Mutations in an antibody Fv directed at a lipocalin-like domain-containing protein

A lysine on a helix of the target, a lipocalin-like domain-containing protein, reaches between the heavy and light chains of the starting Fv and meets aspartates from both. Further lysines lie across the site, among glutamates and aromatic residues. All structures and effects on binding described here are computed predictions, not measurements.

Target sequence: MKKTALLVLILLIQFSYSQETKISKAELLKAFNETIVQKEKGIINTNSNPWFTDNTNENYFKKDTITLKNAKSYKRDYCKIINWNFYKKDAFCIGNADYCNEPPSQKVTTENDWIKLNVEKEENYLIIELFNQNKLIDKFKILSLEKKESEYEKGKMDYILKLKRLTE

Starting Fv: VH: QVQLVQSGAEVKKPGASVKVSCKASGYDFLDFKIHWVRQAPGQRLEWMGWIDIGFVVEKYSQKFQGRVTITRDTSASTAYMELSSLRSEDTAVYYCAGFVTDTTVSDALEYWGQGTLVTVSS VL: DIQMTQSPSTLSASVGDRVTITCRASQSVYDDLAWYQQKPGKAPKLLIYDATSLQSGVPSRFSGSGSGTEFTLTISSLQPDDFATYYCQQDASRPRTFGQGTKVEIK

Predicted starting complex, target first:
Amino acid sequence: MKKTALLVLILLIQFSYSQETKISKAELLKAFNETIVQKEKGIINTNSNPWFTDNTNENYFKKDTITLKNAKSYKRDYCKIINWNFYKKDAFCIGNADYCNEPPSQKVTTENDWIKLNVEKEENYLIIELFNQNKLIDKFKILSLEKKESEYEKGKMDYILKLKRLTE
Amino acid sequence: QVQLVQSGAEVKKPGASVKVSCKASGYDFLDFKIHWVRQAPGQRLEWMGWIDIGFVVEKYSQKFQGRVTITRDTSASTAYMELSSLRSEDTAVYYCAGFVTDTTVSDALEYWGQGTLVTVSS
Amino acid sequence: DIQMTQSPSTLSASVGDRVTITCRASQSVYDDLAWYQQKPGKAPKLLIYDATSLQSGVPSRFSGSGSGTEFTLTISSLQPDDFATYYCQQDASRPRTFGQGTKVEIK
Repeated sequence: MKKTALLVLILLIQFSYSQETKISKAELLKAFNETIVQKEKGIINTNSNPWFTDNTNENYFKKDTITLKNAKSYKRDYCKIINWNFYKKDAFCIGNADYCNEPPSQKVTTENDWIKLNVEKEENYLIIELFNQNKLIDKFKILSLEKKESEYEKGKMDYILKLKRLTE
Repeated sequence: QVQLVQSGAEVKKPGASVKVSCKASGYDFLDFKIHWVRQAPGQRLEWMGWIDIGFVVEKYSQKFQGRVTITRDTSASTAYMELSSLRSEDTAVYYCAGFVTDTTVSDALEYWGQGTLVTVSS
Repeated sequence: DIQMTQSPSTLSASVGDRVTITCRASQSVYDDLAWYQQKPGKAPKLLIYDATSLQSGVPSRFSGSGSGTEFTLTISSLQPDDFATYYCQQDASRPRTFGQGTKVEIK
């Protein structure tokens, strides 16, 4: 009885610590590329098809776990948003938007908002590195990428990307 | 009709440095990602590092960290690799290779320069 | 570093033969693997990217398969132009690493 319970506990602990990313670099870059609408750098595009996430209380910058969505549904429980507006498979512009009041607002894009994305495998998981002007500004472990056919637009894929920030 | 054209062969003494150029044409230079790969006689290919031209982001193989510098000159549409403190075991053909980030979903090395033989001898 | 091991190191074959070259990674590279062909005195040429995708302009007799740690390059009917050295390369992790190569020779 106790040996069986101990073995089960050990297996659960090992499974938890040995879990690896189930998605390849190629699959991730393909997903980013498939969502590009506008391929020119420097254009603000109301139809950019961003990967978006909740920025309530600036939580995108503060939280360790980030969920980015690329989906046709605009249903959201939040009104402050960070957008990753891809224009290449590995480059995007960060958008910072506030829809909490009328009129809605977006922070003016500066040179600090143009991001190069690099994907590397480290040990048992994939890492996203974000660069601006030759400086590493953020680093994430990829937790998962879910894709499924859109409920709203036939033949299009919806994506959910979960990231864990690797701080200091 | 993308092309990568490298500088000519070089003969160097141990302790010297070499700088190999790689001129890119056929697409906007800022959209290139350029890798440097070498091949010693009869040996496998060995990755040295890469540069994303537009973002000026470079990464190096740990083996060459401190000895290799990868740079670019946008007015000349040219990438450079400089290897310092040369040893006889650095004798190899040096390739630049890359792809255009705007036109591919893969990071595979679609375009290759012709190679530059660097000979290090006393 | 991820070590890439090819087998065989040398392979003798005749025109028309089915040729199979294997590549094993020391840890998972998912499908982030490419195959290159190299002839003496020439730069490598990309054949297969993302483990299974055929590069534009490459004959359909070339195919790639596998994922994770084990990969195969197949030439379904060897042609005179196919006598060369073949390399696998992983693109999942830094540094990028190549296999030691497989030389395909005329029998």

Binder residues carry the prefix H: or L: for the heavy or light chain, and target residues have none. Numbering is sequential along each chain. Each round is compared with the parent, the best design up to that point.

Round 1 combines H:V57L, L:D32S and L:R94K, and the predicted effect on binding is strongly unfavorable. In the parent, H:V57 rests against F131, L:D32 hydrogen-bonds to the backbone of K25 and A26, and L:R94 forms salt bridges with E120 and E129. The variant cannot be placed reliably on the target, and the loss cannot be assigned to any one mutation. The parent is kept.

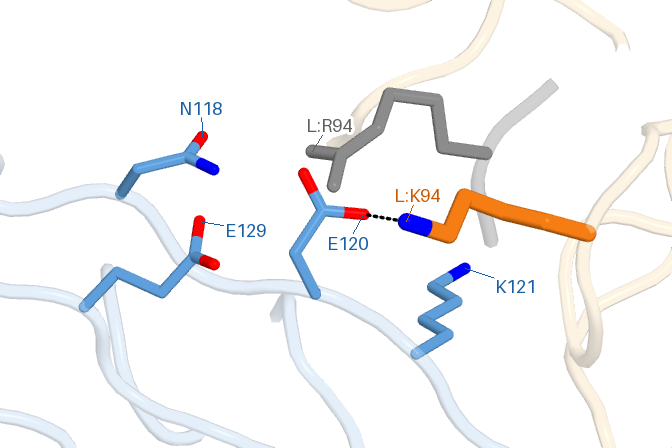
L:R94K is shown near N118, E120, K121 and E129, with the old side chain in gray, the new one in orange and target residues in blue. In every panel, a dashed line is a polar contact in that particular model; some don't hold up in repeat predictions, and the text doesn't count them.

If H:F55L is applied in round 2, predicted binding falls sharply. The CDR-H2 phenylalanine lies against A91, I115 and K116, whereas the leucine variant has no dependable binding geometry. Leucine is also hydrophobic, so this patch probably needs the breadth or flatness of the ring. H:F55 stays.

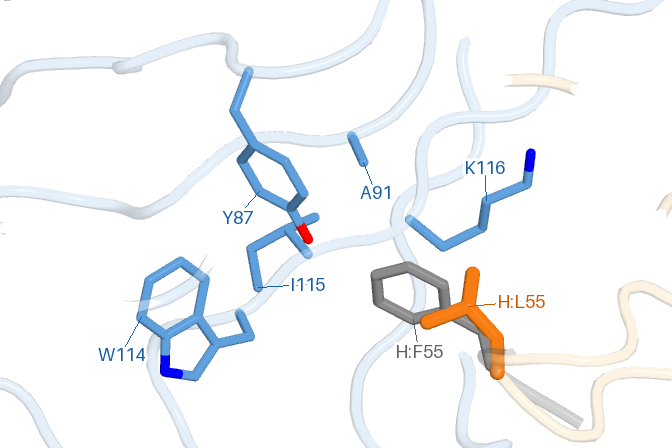
H:F55L is overlaid on the parent's pose beside A91, W114, I115 and K116.

With H:W50N in round 3, the Fv is predicted to bind more loosely. This CDR-H2 tryptophan covers N118, while asparagine makes no lasting contact with the target, presumably because it is too short. A new backbone hydrogen bond from H:V105 to K89 does not make up the difference, and the mutation is dropped.

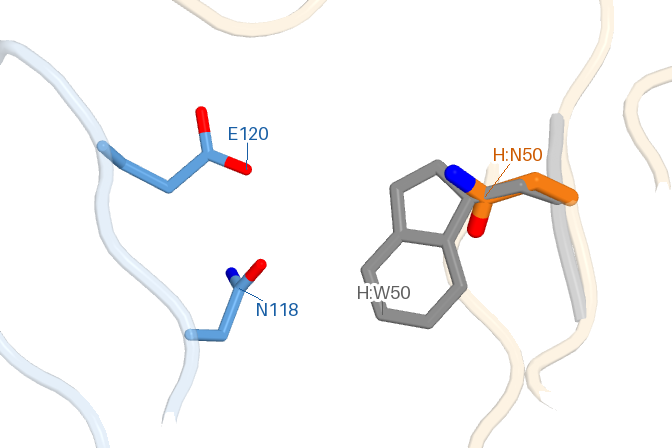
H:W50N is shown with N118 and E120.

Round 4 pairs H:D102Q with H:V105L in CDR-H3, and the computed effect on binding is about neutral. H:102 trades a glancing contact with K39 for one with K88, and leucine sits against N33 as valine did. Contacts lapse elsewhere, including the salt bridge between L:R96 and E120, at no evident net cost. The parent is unchanged.

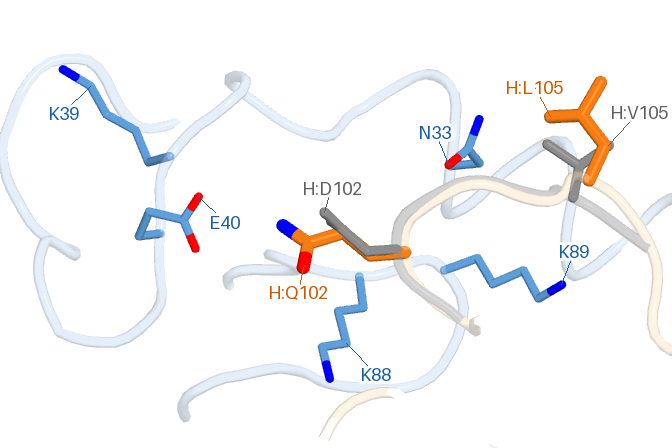
H:V105L and H:D102Q are shown with N33, K39, K88 and K89.

If H:S106T is made in round 5, modelled binding stays roughly flat. This CDR-H3 position hydrogen-bonds to K89 through its backbone both before and after, which may explain why the added methyl group is tolerated. H:T104 gains a hydrogen bond to K89, and L:Y30 loses touch with I23. Serine is retained.

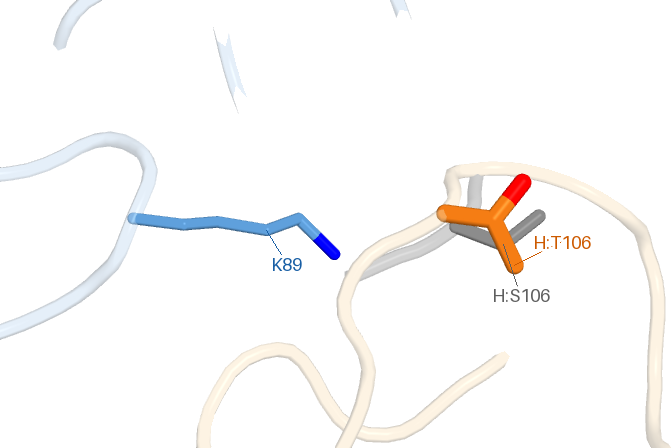
H:S106T is shown beside K89.

With L:R94K alone in round 6, the Fv is expected to bind much as before. Lysine keeps the backbone hydrogen bond from CDR-L3 to E120 but gives up arginine's packing against E120 and its salt bridges with E120 and E129. Those bridges therefore appear dispensable, and this mutation by itself does not account for round 1. It is not carried forward.

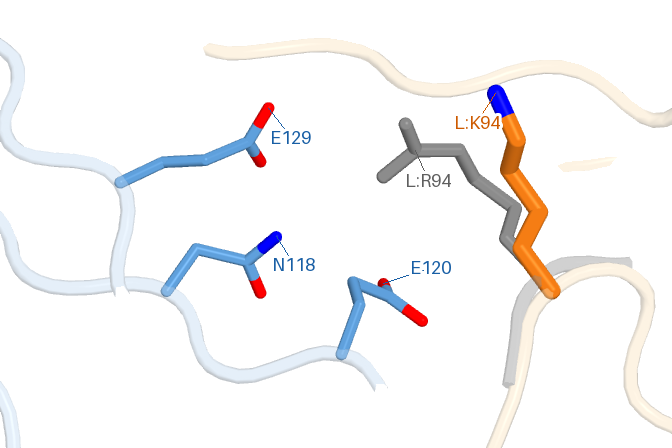
L:R94K is shown with N118, E120 and E129.

Round 7 combines H:V57P, H:T104S and L:A92D, and the predicted effect on binding is strongly unfavorable. Proline still meets F131, but H:S104 loses the backbone hydrogen bond to K89. L:D92 gains a salt bridge with K121 while losing the main-chain hydrogen bond to that residue. H:F55 also comes away from A91 and I115, and H:D52 no longer packs against K116, which suggests that proline distorts CDR-H2, although no mutation is isolated. New contacts with D90 and K88 do not compensate, and the parent stands.

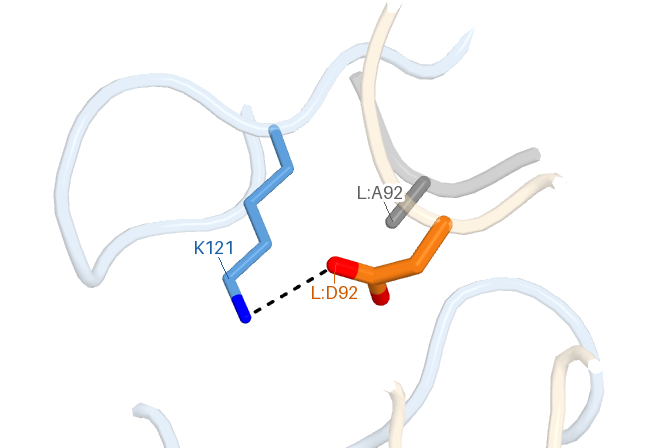
L:A92D is shown beside K121.

If H:W50K and L:Q27R are applied in round 8, computed binding drops steeply. They replace the tryptophan over N118 and a CDR-L1 glutamine that hydrogen-bonds to K121, and no trustworthy complex emerges. Loss of the tryptophan is a plausible cause, given round 3, and extra positive charge facing a lysine-rich surface may add to it. Neither mutation is kept.

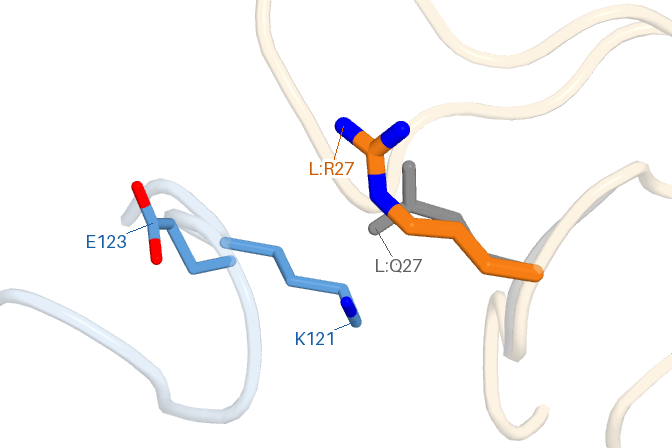
L:Q27R is overlaid on the parent's pose near K121 and E123.

With H:D31V, L:S28K and L:D32E in round 9, the Fv is predicted to bind far more loosely. In the parent, H:D31 of CDR-H1 forms a salt bridge with K88, L:S28 grazes K121, and L:D32 engages the backbone of K25 and A26. The variant's placement is too uncertain to define new contacts. Removing an acid and adding a lysine may worsen the charge match, and glutamate may be too long for the backbone site. L:D32 also changes in round 1, but in neither case alone. The set is discarded.

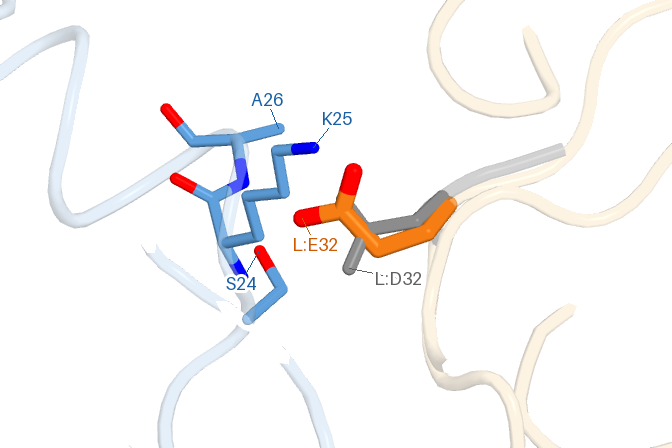
L:D32E is overlaid on the parent's pose beside S24, K25 and A26.

Round 10 introduces H:G54E, and the predicted effect on binding is strongly favorable. Glycine at this CDR-H2 position makes no persistent contact, whereas glutamate forms salt bridges with K41 and K88 and a hydrogen bond to Y87. Its carboxylate appears to satisfy a basic patch that glycine cannot reach. Nearby, H:F55 adds packing against W114 and a main-chain hydrogen bond with N134, and H:V57 meets K116. H:K59 loses contact with F131, as does L:Y30 with I23. This variant becomes the parent.

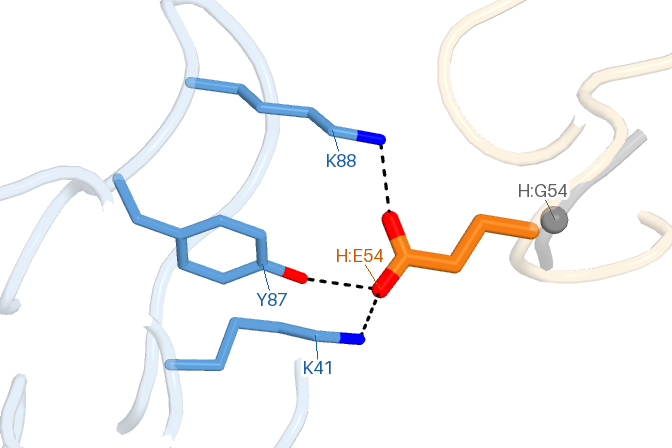
H:G54E is shown with K41, Y87 and K88.

If H:F55R is applied in round 11, modelled binding falls sharply. The parent's ring lies against A91, W114, I115 and K116, and the arginine variant finds no reliable position on the target. A positive charge beside K116 is probably unwelcome, but loss of the aromatic ring is the explanation that also fits leucine in round 2. Phenylalanine is retained.

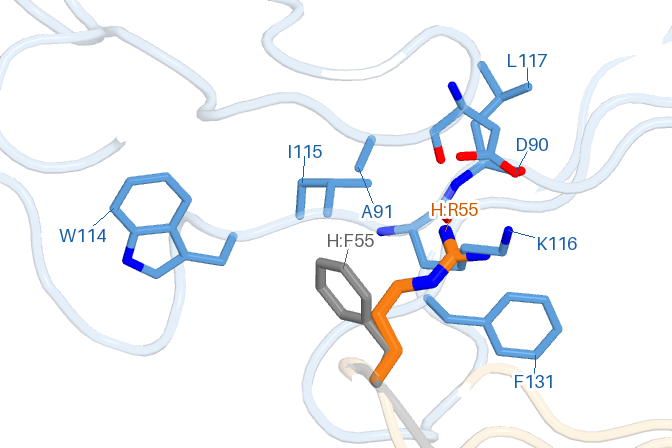
H:F55R is overlaid on the parent's pose among D90, A91, W114, I115 and K116.

With L:Y30D and L:R96Y in round 12, the Fv is predicted to bind more tightly. In CDR-L1, aspartate gives up tyrosine's hydrogen bond to the T21 backbone, stays against S24 and K121, and adds a salt bridge with K121. In CDR-L3, tyrosine replaces arginine's salt bridge to E120 with a hydrogen bond and packing, and removes a positive charge close to K25.

Both mutations plausibly improve the charge match, though their shares are unknown. Elsewhere, H:K59 regains F131 and L:R94 pairs with E129, while L:Q27 loses its hydrogen bond to K121 and L:D91 its salt bridge with K25. Both mutations enter the parent.

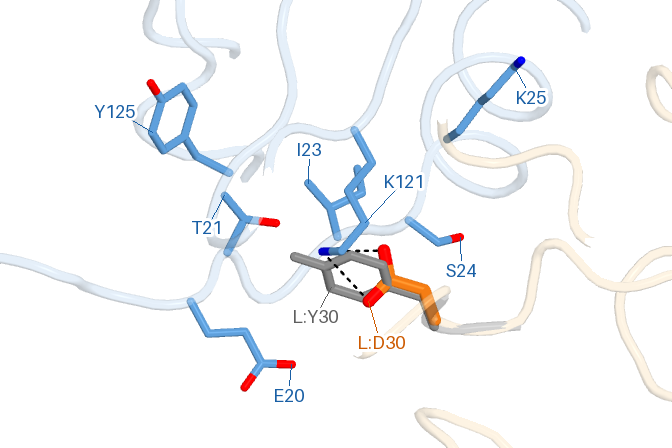
L:Y30D is shown with T21, I23, S24, K25 and K121.

Round 13 introduces H:T103L, and the computed effect on binding is essentially nil. Neither side chain holds a contact with the target from this CDR-H3 position, so the added hydrophobic surface apparently has nothing to cover. Threonine stays.

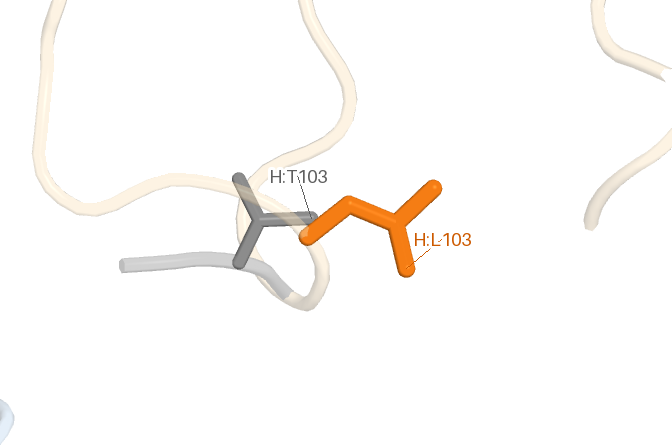
H:T103L is shown with no target residue near enough to be drawn.

If H:V56A, L:D30T and L:A92V are applied in round 14, predicted binding rises. H:56 only brushes N134 with either side chain. L:T30 stays against S24 but loses aspartate's packing and salt bridge with K121. L:V92 preserves alanine's packing and main-chain hydrogen bond with K121 and also reaches K25. L:D32 gains contact with S24, while H:K59 parts from F131 and L:R94 from E129. Closer packing around S24 and K25 may explain the gain, but no mutation is tested separately. All three are carried forward.

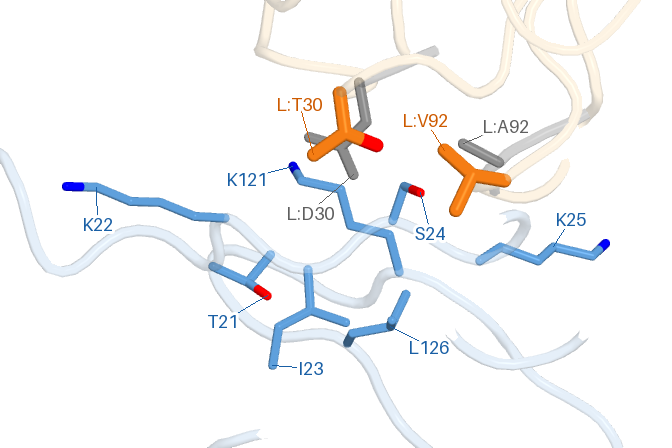
L:A92V and L:D30T are shown with I23, S24, K25 and K121.

The round 14 variant is the best design overall and is predicted to bind far better than the starting Fv, with a confidently modelled interface. It carries H:G54E, H:V56A, L:Y30T, L:A92V and L:R96Y.

Final Fv: VH: QVQLVQSGAEVKKPGASVKVSCKASGYDFLDFKIHWVRQAPGQRLEWMGWIDIEFAVEKYSQKFQGRVTITRDTSASTAYMELSSLRSEDTAVYYCAGFVTDTTVSDALEYWGQGTLVTVSS VL: DIQMTQSPSTLSASVGDRVTITCRASQSVTDDLAWYQQKPGKAPKLLIYDATSLQSGVPSRFSGSGSGTEFTLTISSLQPDDFATYYCQQDVSRPYTFGQGTKVEIK

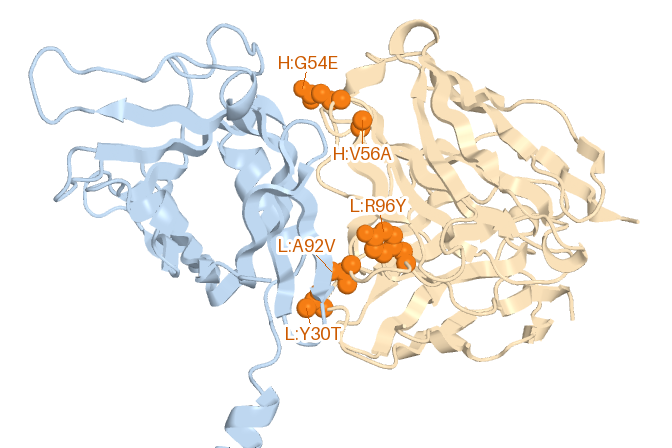
The final complex is shown with the target in pale blue, the binder in pale orange and side chains that differ from the start as orange spheres.

The predictions favor a binder that meets this target's lysines with acids and covers its strands with aromatic rings. The clearest evidence lies in CDR-H2: glutamate at H:54 for K41, Y87 and K88, phenylalanine at H:55 for A91 and W114 to K116, and tryptophan at H:50 for N118. Aspartates at H:31, H:52, H:107 and L:32 engage K88, K116, K89 and K25 in the model, though none is tested alone. On the evidence of grouped mutations, the predictions also favor tyrosine at L:96 beside E120, a small polar residue at L:30, and a small hydrophobic residue at L:92 that preserves the main-chain bond with K121.

Positions H:102, H:103, H:105, H:106 and L:94 tolerate the substitutions tried, without predicted gain. The predictions argue against removing the rings at H:50 and H:55 and, less directly, against proline at H:57, replacing L:D32 or adding positive charge near the target's lysines. A salt bridge alone is a poor guide, since predicted binding falls in a variant that gains one with K121 and rises in a variant that loses one.